# Designing a minibinder against mannonate dehydratase

A tyrosine marks this site on mannonate dehydratase. It sits on a strand, flanked by helices and followed by a loop bearing a phenylalanine. The partner is a 66-residue minibinder. Structures and binding outcomes here all come from calculation, with no experiment behind them.

Target sequence, possibly one domain of the enzyme: MEQAWRWYGPDDPVTLEHVKQAGATGIVTALHDVPIGDVWTVDAIEARKSLVERSGLTWSVAESIPVHEAIKQGREPERSAFIDKYKASVTNLGRCGVRLLCYNFMPVID

Starting binder: MLEVEIKYKQKGSKFIQVDKLRTNSKRIARGFIAFIESLVKHLDETDEDIYIVFKNNPLFEYIFEQ

This is the structural model for those sequences.
């Protein structure tokens, strides 16, 4: 079992050095500044990955790509378009060597 | 309250995942199933070595929050 720490990016008050000193080897993080529904580009993923790796840690889990409301509510044609963008982000994560996506699906109470 | 369940197996895994969502909305429940089915199909068709796990899965929760 890998010990992983959730990190909210460079603005997190807990630094990657503090995480490492606490004994974690993995990081759970995301591209928190990419707008909902936009593709996580290879360049953006590589930049986040480099930050984590320079500290001697591994980006163990992406958590998470936001699920657009059109997906949750089944509104076509926007639903299909945003699913395609979500899939592109997933492919880009795998291409960059991030092996696990912890997905979340936040229901809207209707 | 609806409890919606989807079972799937990812390429390269020996395990069947069972993901559950609780919602009051039939539309949301159908959207969840359709989303996961589409995503799993995409993962089966890609060559990338990436796996998904549901945040609310009790087993996964245990692994990450230690």
């Amino acid at each position: 079992m890998e010990q992983a720490w959730r990190w909210y990016g460079p603005d997190d008050p807990v630094t990657l050095e503090h995480v490492k000193q606490a004994g974690a080897t993995g990081i759970v993080t995301a591209l928190h500044d990419v707008p909902i529904g936009d593709v996580w580009t290879v360049d953006a993923i590589e930049a986040r990955k480099s930050l984590v790796e320079r500290s001697g840690l591994t980006w163990s889990v992406a958590e998470s790509i936001p699920v657009h409301e059109a997906i949750k509510q089944g509104r076509e044609p926007e639903r299909s378009a945003f699913i395609d963008k979500y899939k592109a982000s997933v492919t880009n994560l795998g291409r960059c060597g991030v092996r696990l996506l912890c997905y979340n699906f936040m229901p809207v109470i209707d | 309250m609806l409890e919606v369940e989807i079972k799937y197996k990812q390429k390269g895994s020996k395990f069947i995942q069972v993901d559950k969502l609780r919602t009051n909305s039939k539309r949301i429940a159908r959207g969840f199933i359709a989303f996961i089915e589409s995503l799993v199909k995409h993962l089966d068709e890609t060559d990338e070595d990436i796996y998904i796990v549901f945040k609310n899965n009790p087993l996964f929760e245990y692994i990450f929050e230690q």

The binder's third strand pairs with the target from Arg99 to Tyr103. Its first helix lies against the target's helices, and its second strand reaches the target's Tyr103 and Phe105. Every mutation is in the binder. Each variant is built on and compared with the reference, the best design so far, which changes only when stated.

## The rim of the site

What happens with asparagine in place of Leu21? Computed binding stays about level. On the second strand, leucine packs against the target's Phe105, whereas asparagine hydrogen-bonds to that residue's backbone. The polar contact may offset the lost nonpolar one.

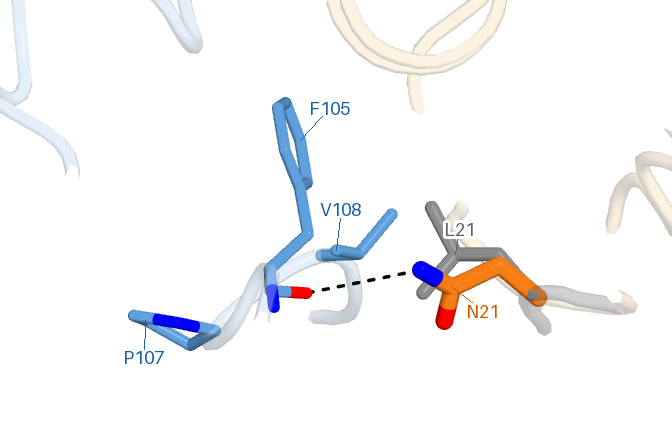
Asparagine in place of Leu21 near Phe105, Pro107 and Val108, with the old side chain gray, the new one orange and target residues blue. These views use one predicted model apiece and draw its polar contacts as dashes; the text follows the consensus of the predictions, so the two can differ.

What about valine in place of Ile6, valine in place of Thr23 and serine in place of Gly31? Predicted affinity increases, and this variant becomes the reference. Position 6 has no steady target contact, and position 23 only grazes the target's Pro107, before and after. In the first helix, serine supplies a hydroxyl that glycine lacks and forms a hydrogen bond to the backbone of target Gly74. That bond may help, but none of these mutations is tested alone.

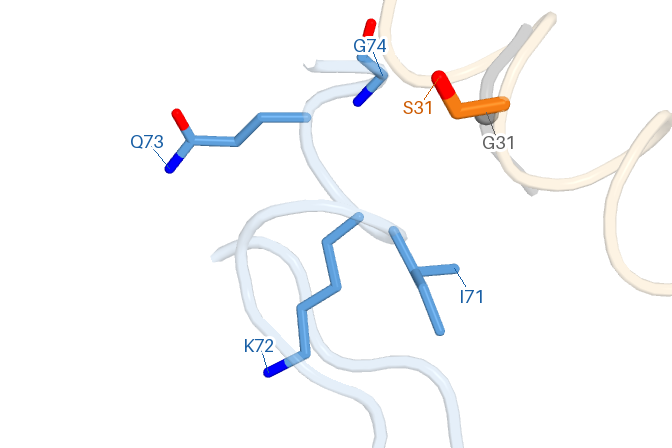
Serine in place of Gly31, beside target Ile71, Lys72, Gln73 and Gly74.

How does leucine in place of Phe60 fare? Predicted affinity is essentially unchanged. The ring, on the second helix, rests on the target's Val61 and Cys102, while leucine just brushes Cys102. That packing appears to contribute little.

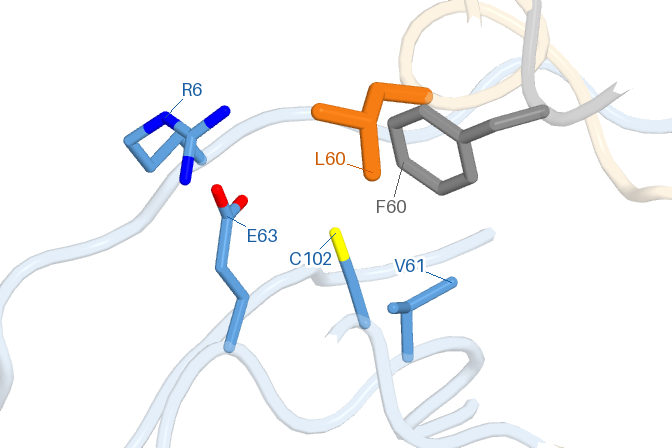
Leucine in place of Phe60 near target Arg6, Val61, Glu63 and Cys102, with the old binder laid onto the new pose.

## Around the target's tyrosine

What follows from serine in place of Lys55, tyrosine in place of Ile63 and lysine in place of Gln66? The set is computed to be roughly neutral. Just beyond the third strand, Ser55 gives up lysine's salt bridge to target Glu63 but keeps the backbone pairing with Tyr103 and adds hydrogen bonds to Tyr103 and Asn104, perhaps in compensation. In the tail, position 63 leaves the target's Leu100, and position 66 stays free.

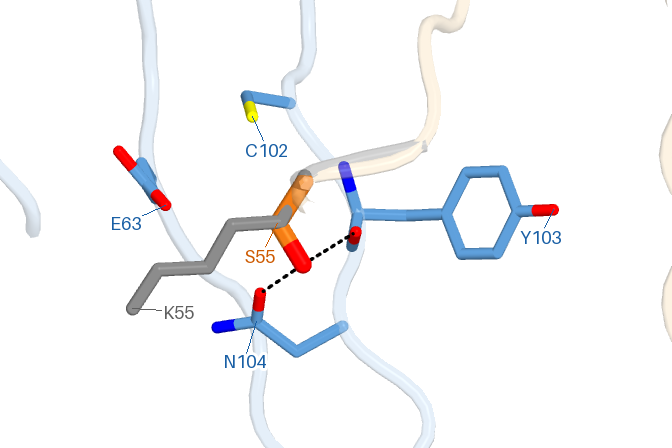
Serine in place of Lys55, with target Glu63, Cys102, Tyr103 and Asn104.

And phenylalanine in place of Tyr8, with leucine in place of both Phe54 and Phe64? Computed binding hardly moves. Position 8 loses only a glancing contact with target Tyr103, and Leu54 packs on that tyrosine as the ring did. Leu64 in the tail no longer packs on the target's Val28 and Val61, suggesting that this patch is dispensable.

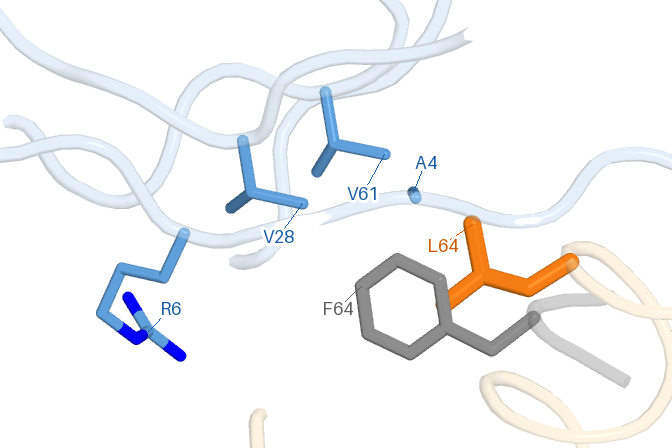
Leucine in place of Phe64, near target Ala4, Arg6, Val28 and Val61.

What comes of proline in place of Asp19, histidine in place of Arg27 and tryptophan in place of Phe54? Predicted affinity decreases sharply. His27 keeps the hydrogen bond to the backbone of target Gln73, and Trp54 spreads from target Tyr103 onto Asn104 and Phe105. Pro19 loses aspartate's hydrogen bond to Tyr103, and the binder's Leu21 comes off Phe105. Proline may distort the second strand, or tryptophan may crowd its neighbors.

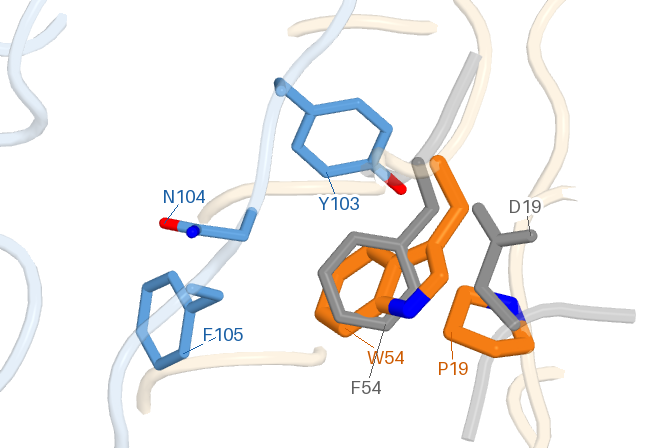
Tryptophan in place of Phe54 and proline in place of Asp19, with target Tyr103, Asn104 and Phe105.

What does asparagine in place of Asp19 do alone? It is computed to be unfavorable. The hydrogen bond to target Tyr103 survives, but this residue's packing against it does not. A charged carboxylate may accept the bond better than an amide, which would fit the proline result too.

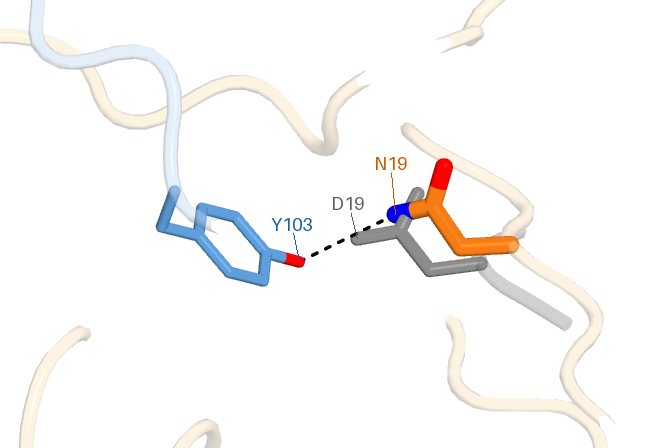
Asparagine in place of Asp19, beside target Tyr103.

## The helical face and the tail

What is the effect of phenylalanine in place of Ile63? Predicted affinity holds about steady. Isoleucine touches the target's Leu100, while the ring finds no lasting partner, so this tail contact seems to matter little.

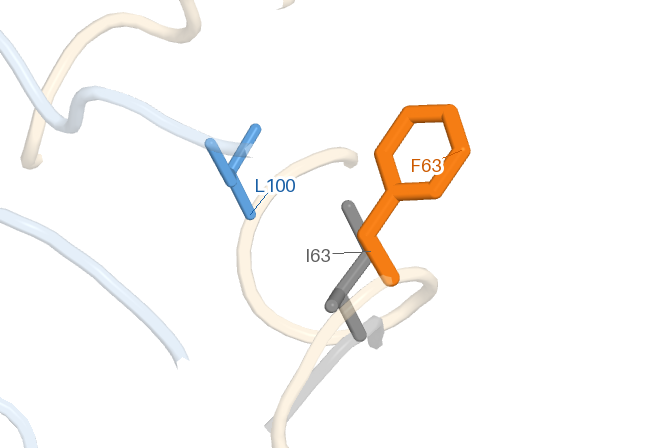
Phenylalanine in place of Ile63, near target Leu100.

How about phenylalanine in place of Leu43, glutamate in place of Asp49 and valine in place of Phe60? Computed binding goes down. Phe43, in the first helix, adds target Thr91 to its contact with Val90, and Val60 keeps only target Cys102. The longer Glu49 loses the salt bridge and backbone hydrogen bond to target Arg99. The binder's Ile50 and Ile52 also lose some packing, so the start of the paired strand may be loosened, though no single mutation can be blamed.

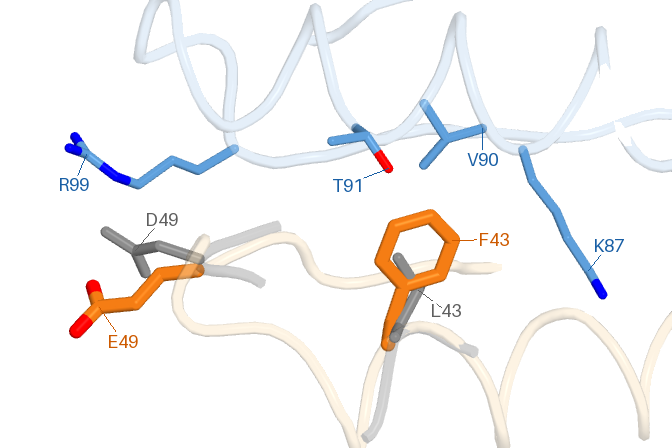
Phenylalanine in place of Leu43 and glutamate in place of Asp49, with target Lys87, Val90, Thr91 and Arg99.

What happens with tyrosine in place of His42, alanine in place of Glu65 and glycine in place of Gln66? Computed binding is much the same. Like histidine, tyrosine offers a ring to the target's Lys87 and a hydrogen bond to Thr91. The previously free tail end reaches target Ala4 and Trp5, with no net gain for the set.

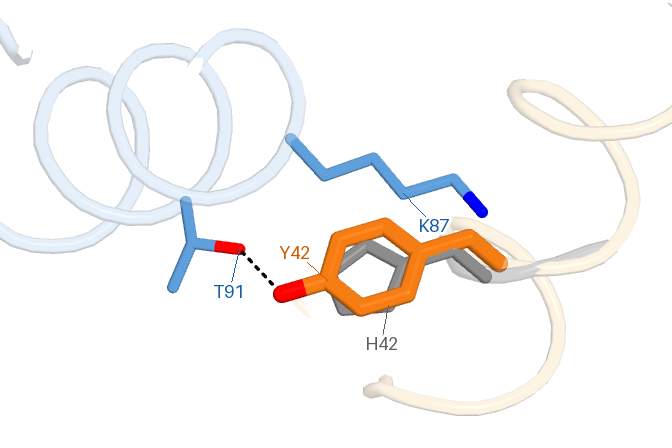
Tyrosine in place of His42, with target Lys87 and Thr91.

What about methionine in place of Phe32? It is computed to be favorable and is carried forward in the new reference. From the first helix, phenylalanine packs on the target's Tyr103 and Phe105. Methionine keeps Phe105 but trades Tyr103 for Val67 and Lys72. The binder's Val23 now packs on Phe105 as its Phe35 leaves it, and its Asn24 bonds to the backbone of target Val108. A flexible chain may fit this hollow better than a rigid ring.

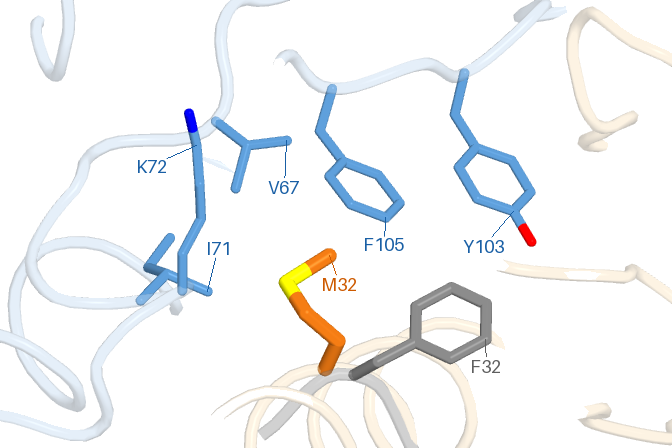
Methionine in place of Phe32, among target Val67, Ile71, Lys72, Tyr103 and Phe105.

## The paired strand and neighboring pockets

What results from tyrosine in place of Phe35, alanine in place of Ile50 and proline in place of Lys55? Predicted affinity decreases steeply, and the complex cannot be modelled with confidence. In the reference, Phe35 sits among target Val67, Ile71, Ile83 and Tyr86, Ile50 covers the patch around target Val90 and Leu93, and Lys55 pairs with target Tyr103. An added hydroxyl, a shortened side chain and proline's missing backbone NH could each do harm.

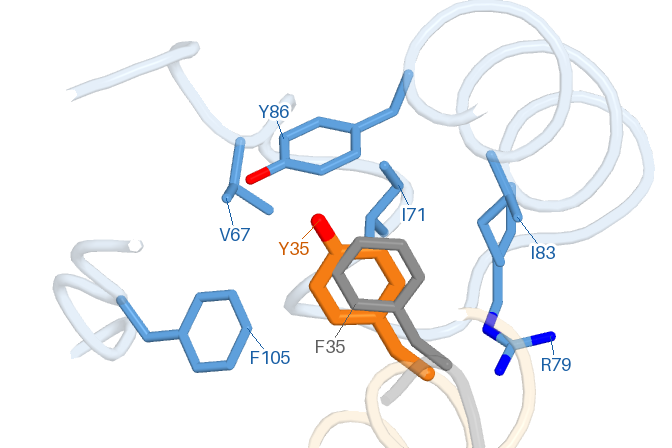
Tyrosine in place of Phe35, with target Val67, Ile71, Arg79, Ile83, Tyr86 and Phe105.

And asparagine in place of Asp49, valine in place of Tyr51 and lysine in place of Ile52? Computed binding goes down a long way. Neutral Asn49 loses the salt bridge to target Arg99. The strand slips by one residue, with Lys52 taking over the backbone bonds that position 51 made to target Arg99 and Leu101. The slip may spare lysine from burial at the expense of the original fit.

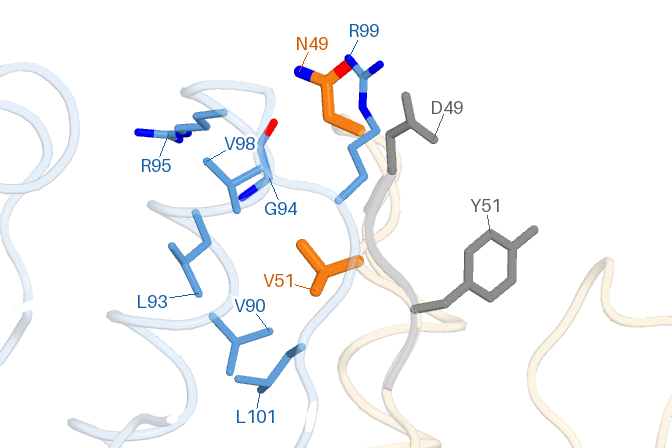
Valine in place of Tyr51 and asparagine in place of Asp49, near target Val90, Gly94, Arg99 and Leu101.

How does methionine in place of Glu48 fare? It is computed to be about neutral. This loop residue extends its packing from target Thr91 to Gly94 and Arg95, but the binder's Ser31 and Asp49 lose hydrogen bonds, possibly cancelling any gain.

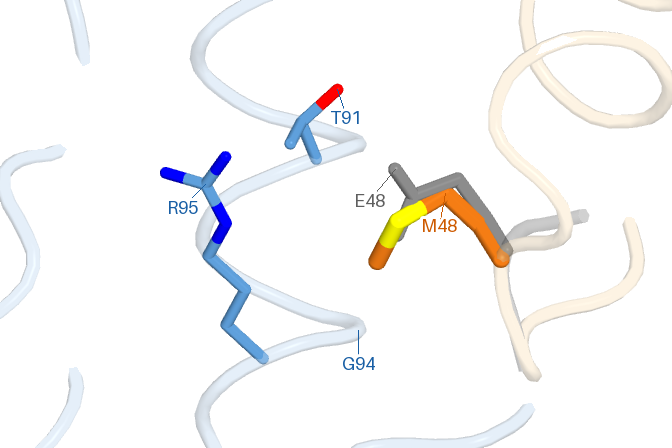
Methionine in place of Glu48, with target Thr91, Gly94 and Arg95.

What follows from alanine in place of Arg22, phenylalanine in place of Leu39 and histidine in place of Ile63? The combination is computed to be strongly unfavorable. Position 22 stays marginal, Phe39 meets target Tyr86 and Val90 as leucine did, and His63 gains backbone pairing with target Ala4. These contacts do not explain the drop, although the ring may be too bulky between the helices.

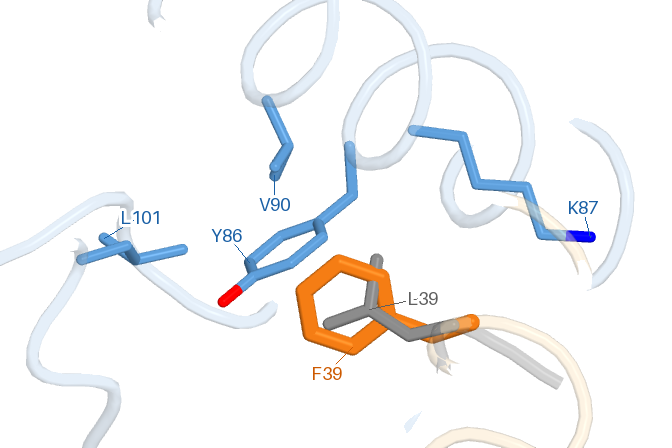
Phenylalanine in place of Leu39, with target Tyr86, Lys87, Val90 and Leu101.

What does lysine in place of Ile52 do by itself? Predicted affinity decreases greatly. Isoleucine packs on the target's Leu101 and Tyr103, whereas lysine keeps only Tyr103 and the binder shifts position. A charge probably suits this nonpolar surface poorly, consistent with the earlier strand slip.

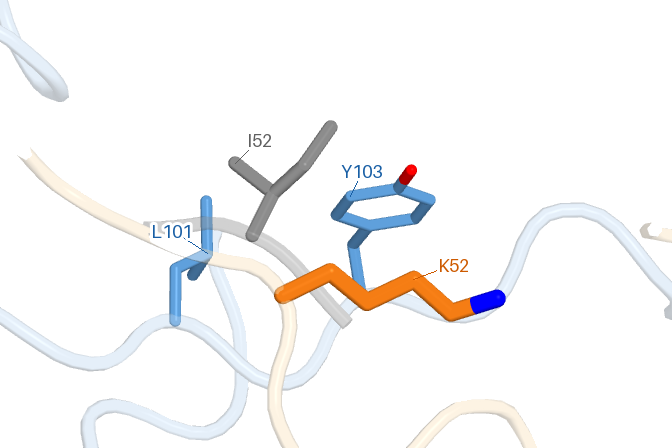
Lysine in place of Ile52, beside target Leu101 and Tyr103.

And valine in place of Tyr51 by itself? Computed binding goes down. Backbone pairing with target Arg99 and Leu101 persists, and valine adds packing on Leu100, so its own contacts offer no explanation. The binder's Phe60 leaves target Cys102, hinting that tyrosine supports the binder's fold.

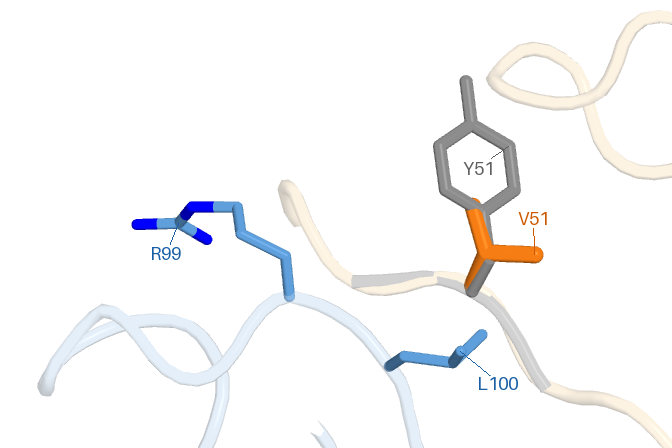
Valine in place of Tyr51, with target Arg99 and Leu100.

What comes of tyrosine in place of Phe35, valine in place of Phe64 and leucine in place of Gln66? Predicted affinity decreases substantially. Tyr35 hydrogen-bonds to target Tyr86, but both it and the binder's Met32 lose target Val67. Val64 loses target Ala4, and position 66 remains free. Since other variants tolerate changes at 64 and 66, the hydroxyl in a largely nonpolar pocket is the likeliest cause, though it is never tested alone.

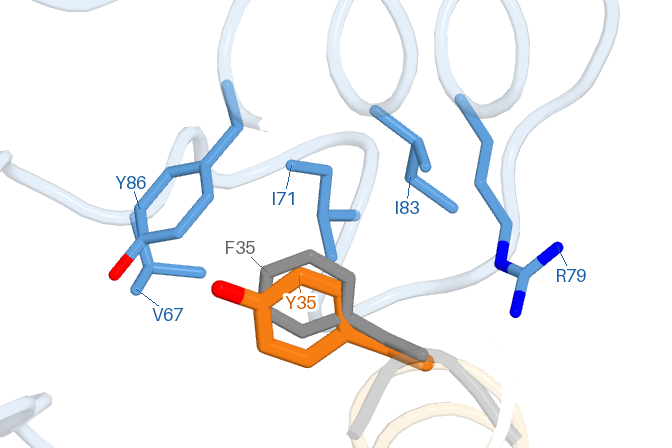
Tyrosine in place of Phe35, among target Val67, Ile71, Arg79, Ile83 and Tyr86.

How does asparagine in place of Leu21 fare on the current reference? This time it is computed to be unfavorable. Again it swaps packing on target Phe105 for a hydrogen bond to its backbone. The same swap was neutral on the starting design, so the rearranged packing around Phe105 may depend more on leucine.

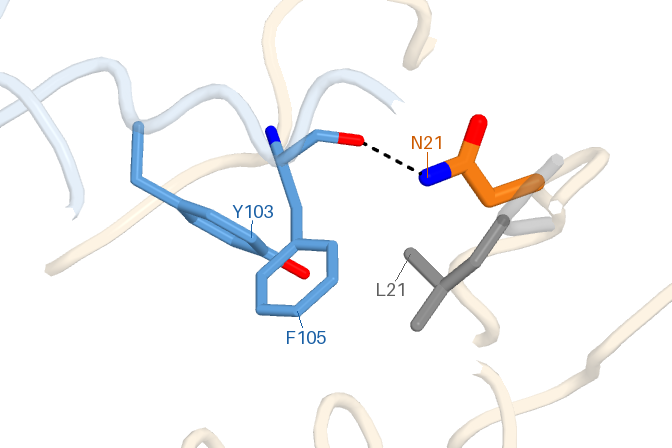
Asparagine in place of Leu21, near target Tyr103 and Phe105.

## What the target wants

The best design by predicted affinity carries Val6, Val23, Ser31 and Met32. Its interface is modelled with confidence, and its computed binding exceeds that of the start.

Final binder: MLEVEVKYKQKGSKFIQVDKLRVNSKRIARSMIAFIESLVKHLDETDEDIYIVFKNNPLFEYIFEQ

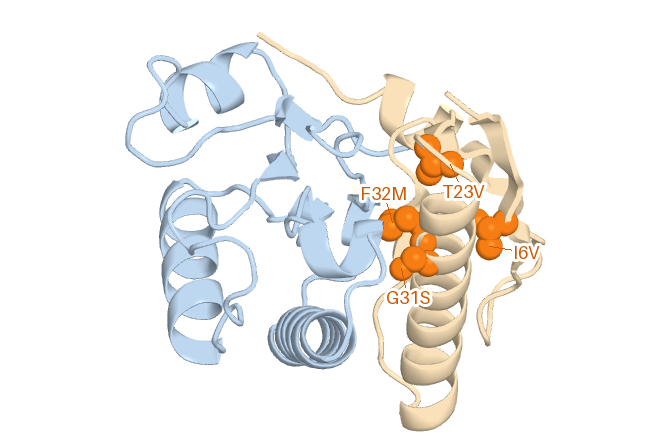
The final complex, with the target pale blue, the binder pale orange and side chains that differ from the start as orange spheres.

The predictions favor a binder strand paired in register with the target from Arg99 to Tyr103. It carries tyrosine at 51 and nonpolar isoleucine at 52, with Ile50 just before it covering the patch around target Val90. Aspartate is favored at 19 for target Tyr103 and, less certainly, at 49 for target Arg99.

On the binder's first helix, they favor flexible methionine at 32, with leucine at 21 nearby against target Phe105. Evidence from combined mutations also supports serine at 31, phenylalanine at 35 and leucine at 39. The tail, Glu48 and the packing of Phe60 appear more forgiving.

The predictions argue most directly against lysine at 52, valine at 51, asparagine at 19 and, in the final setting, asparagine at 21. A hydroxyl at 35, extra bulk at 39 and proline at 19 or 55 are also suspect.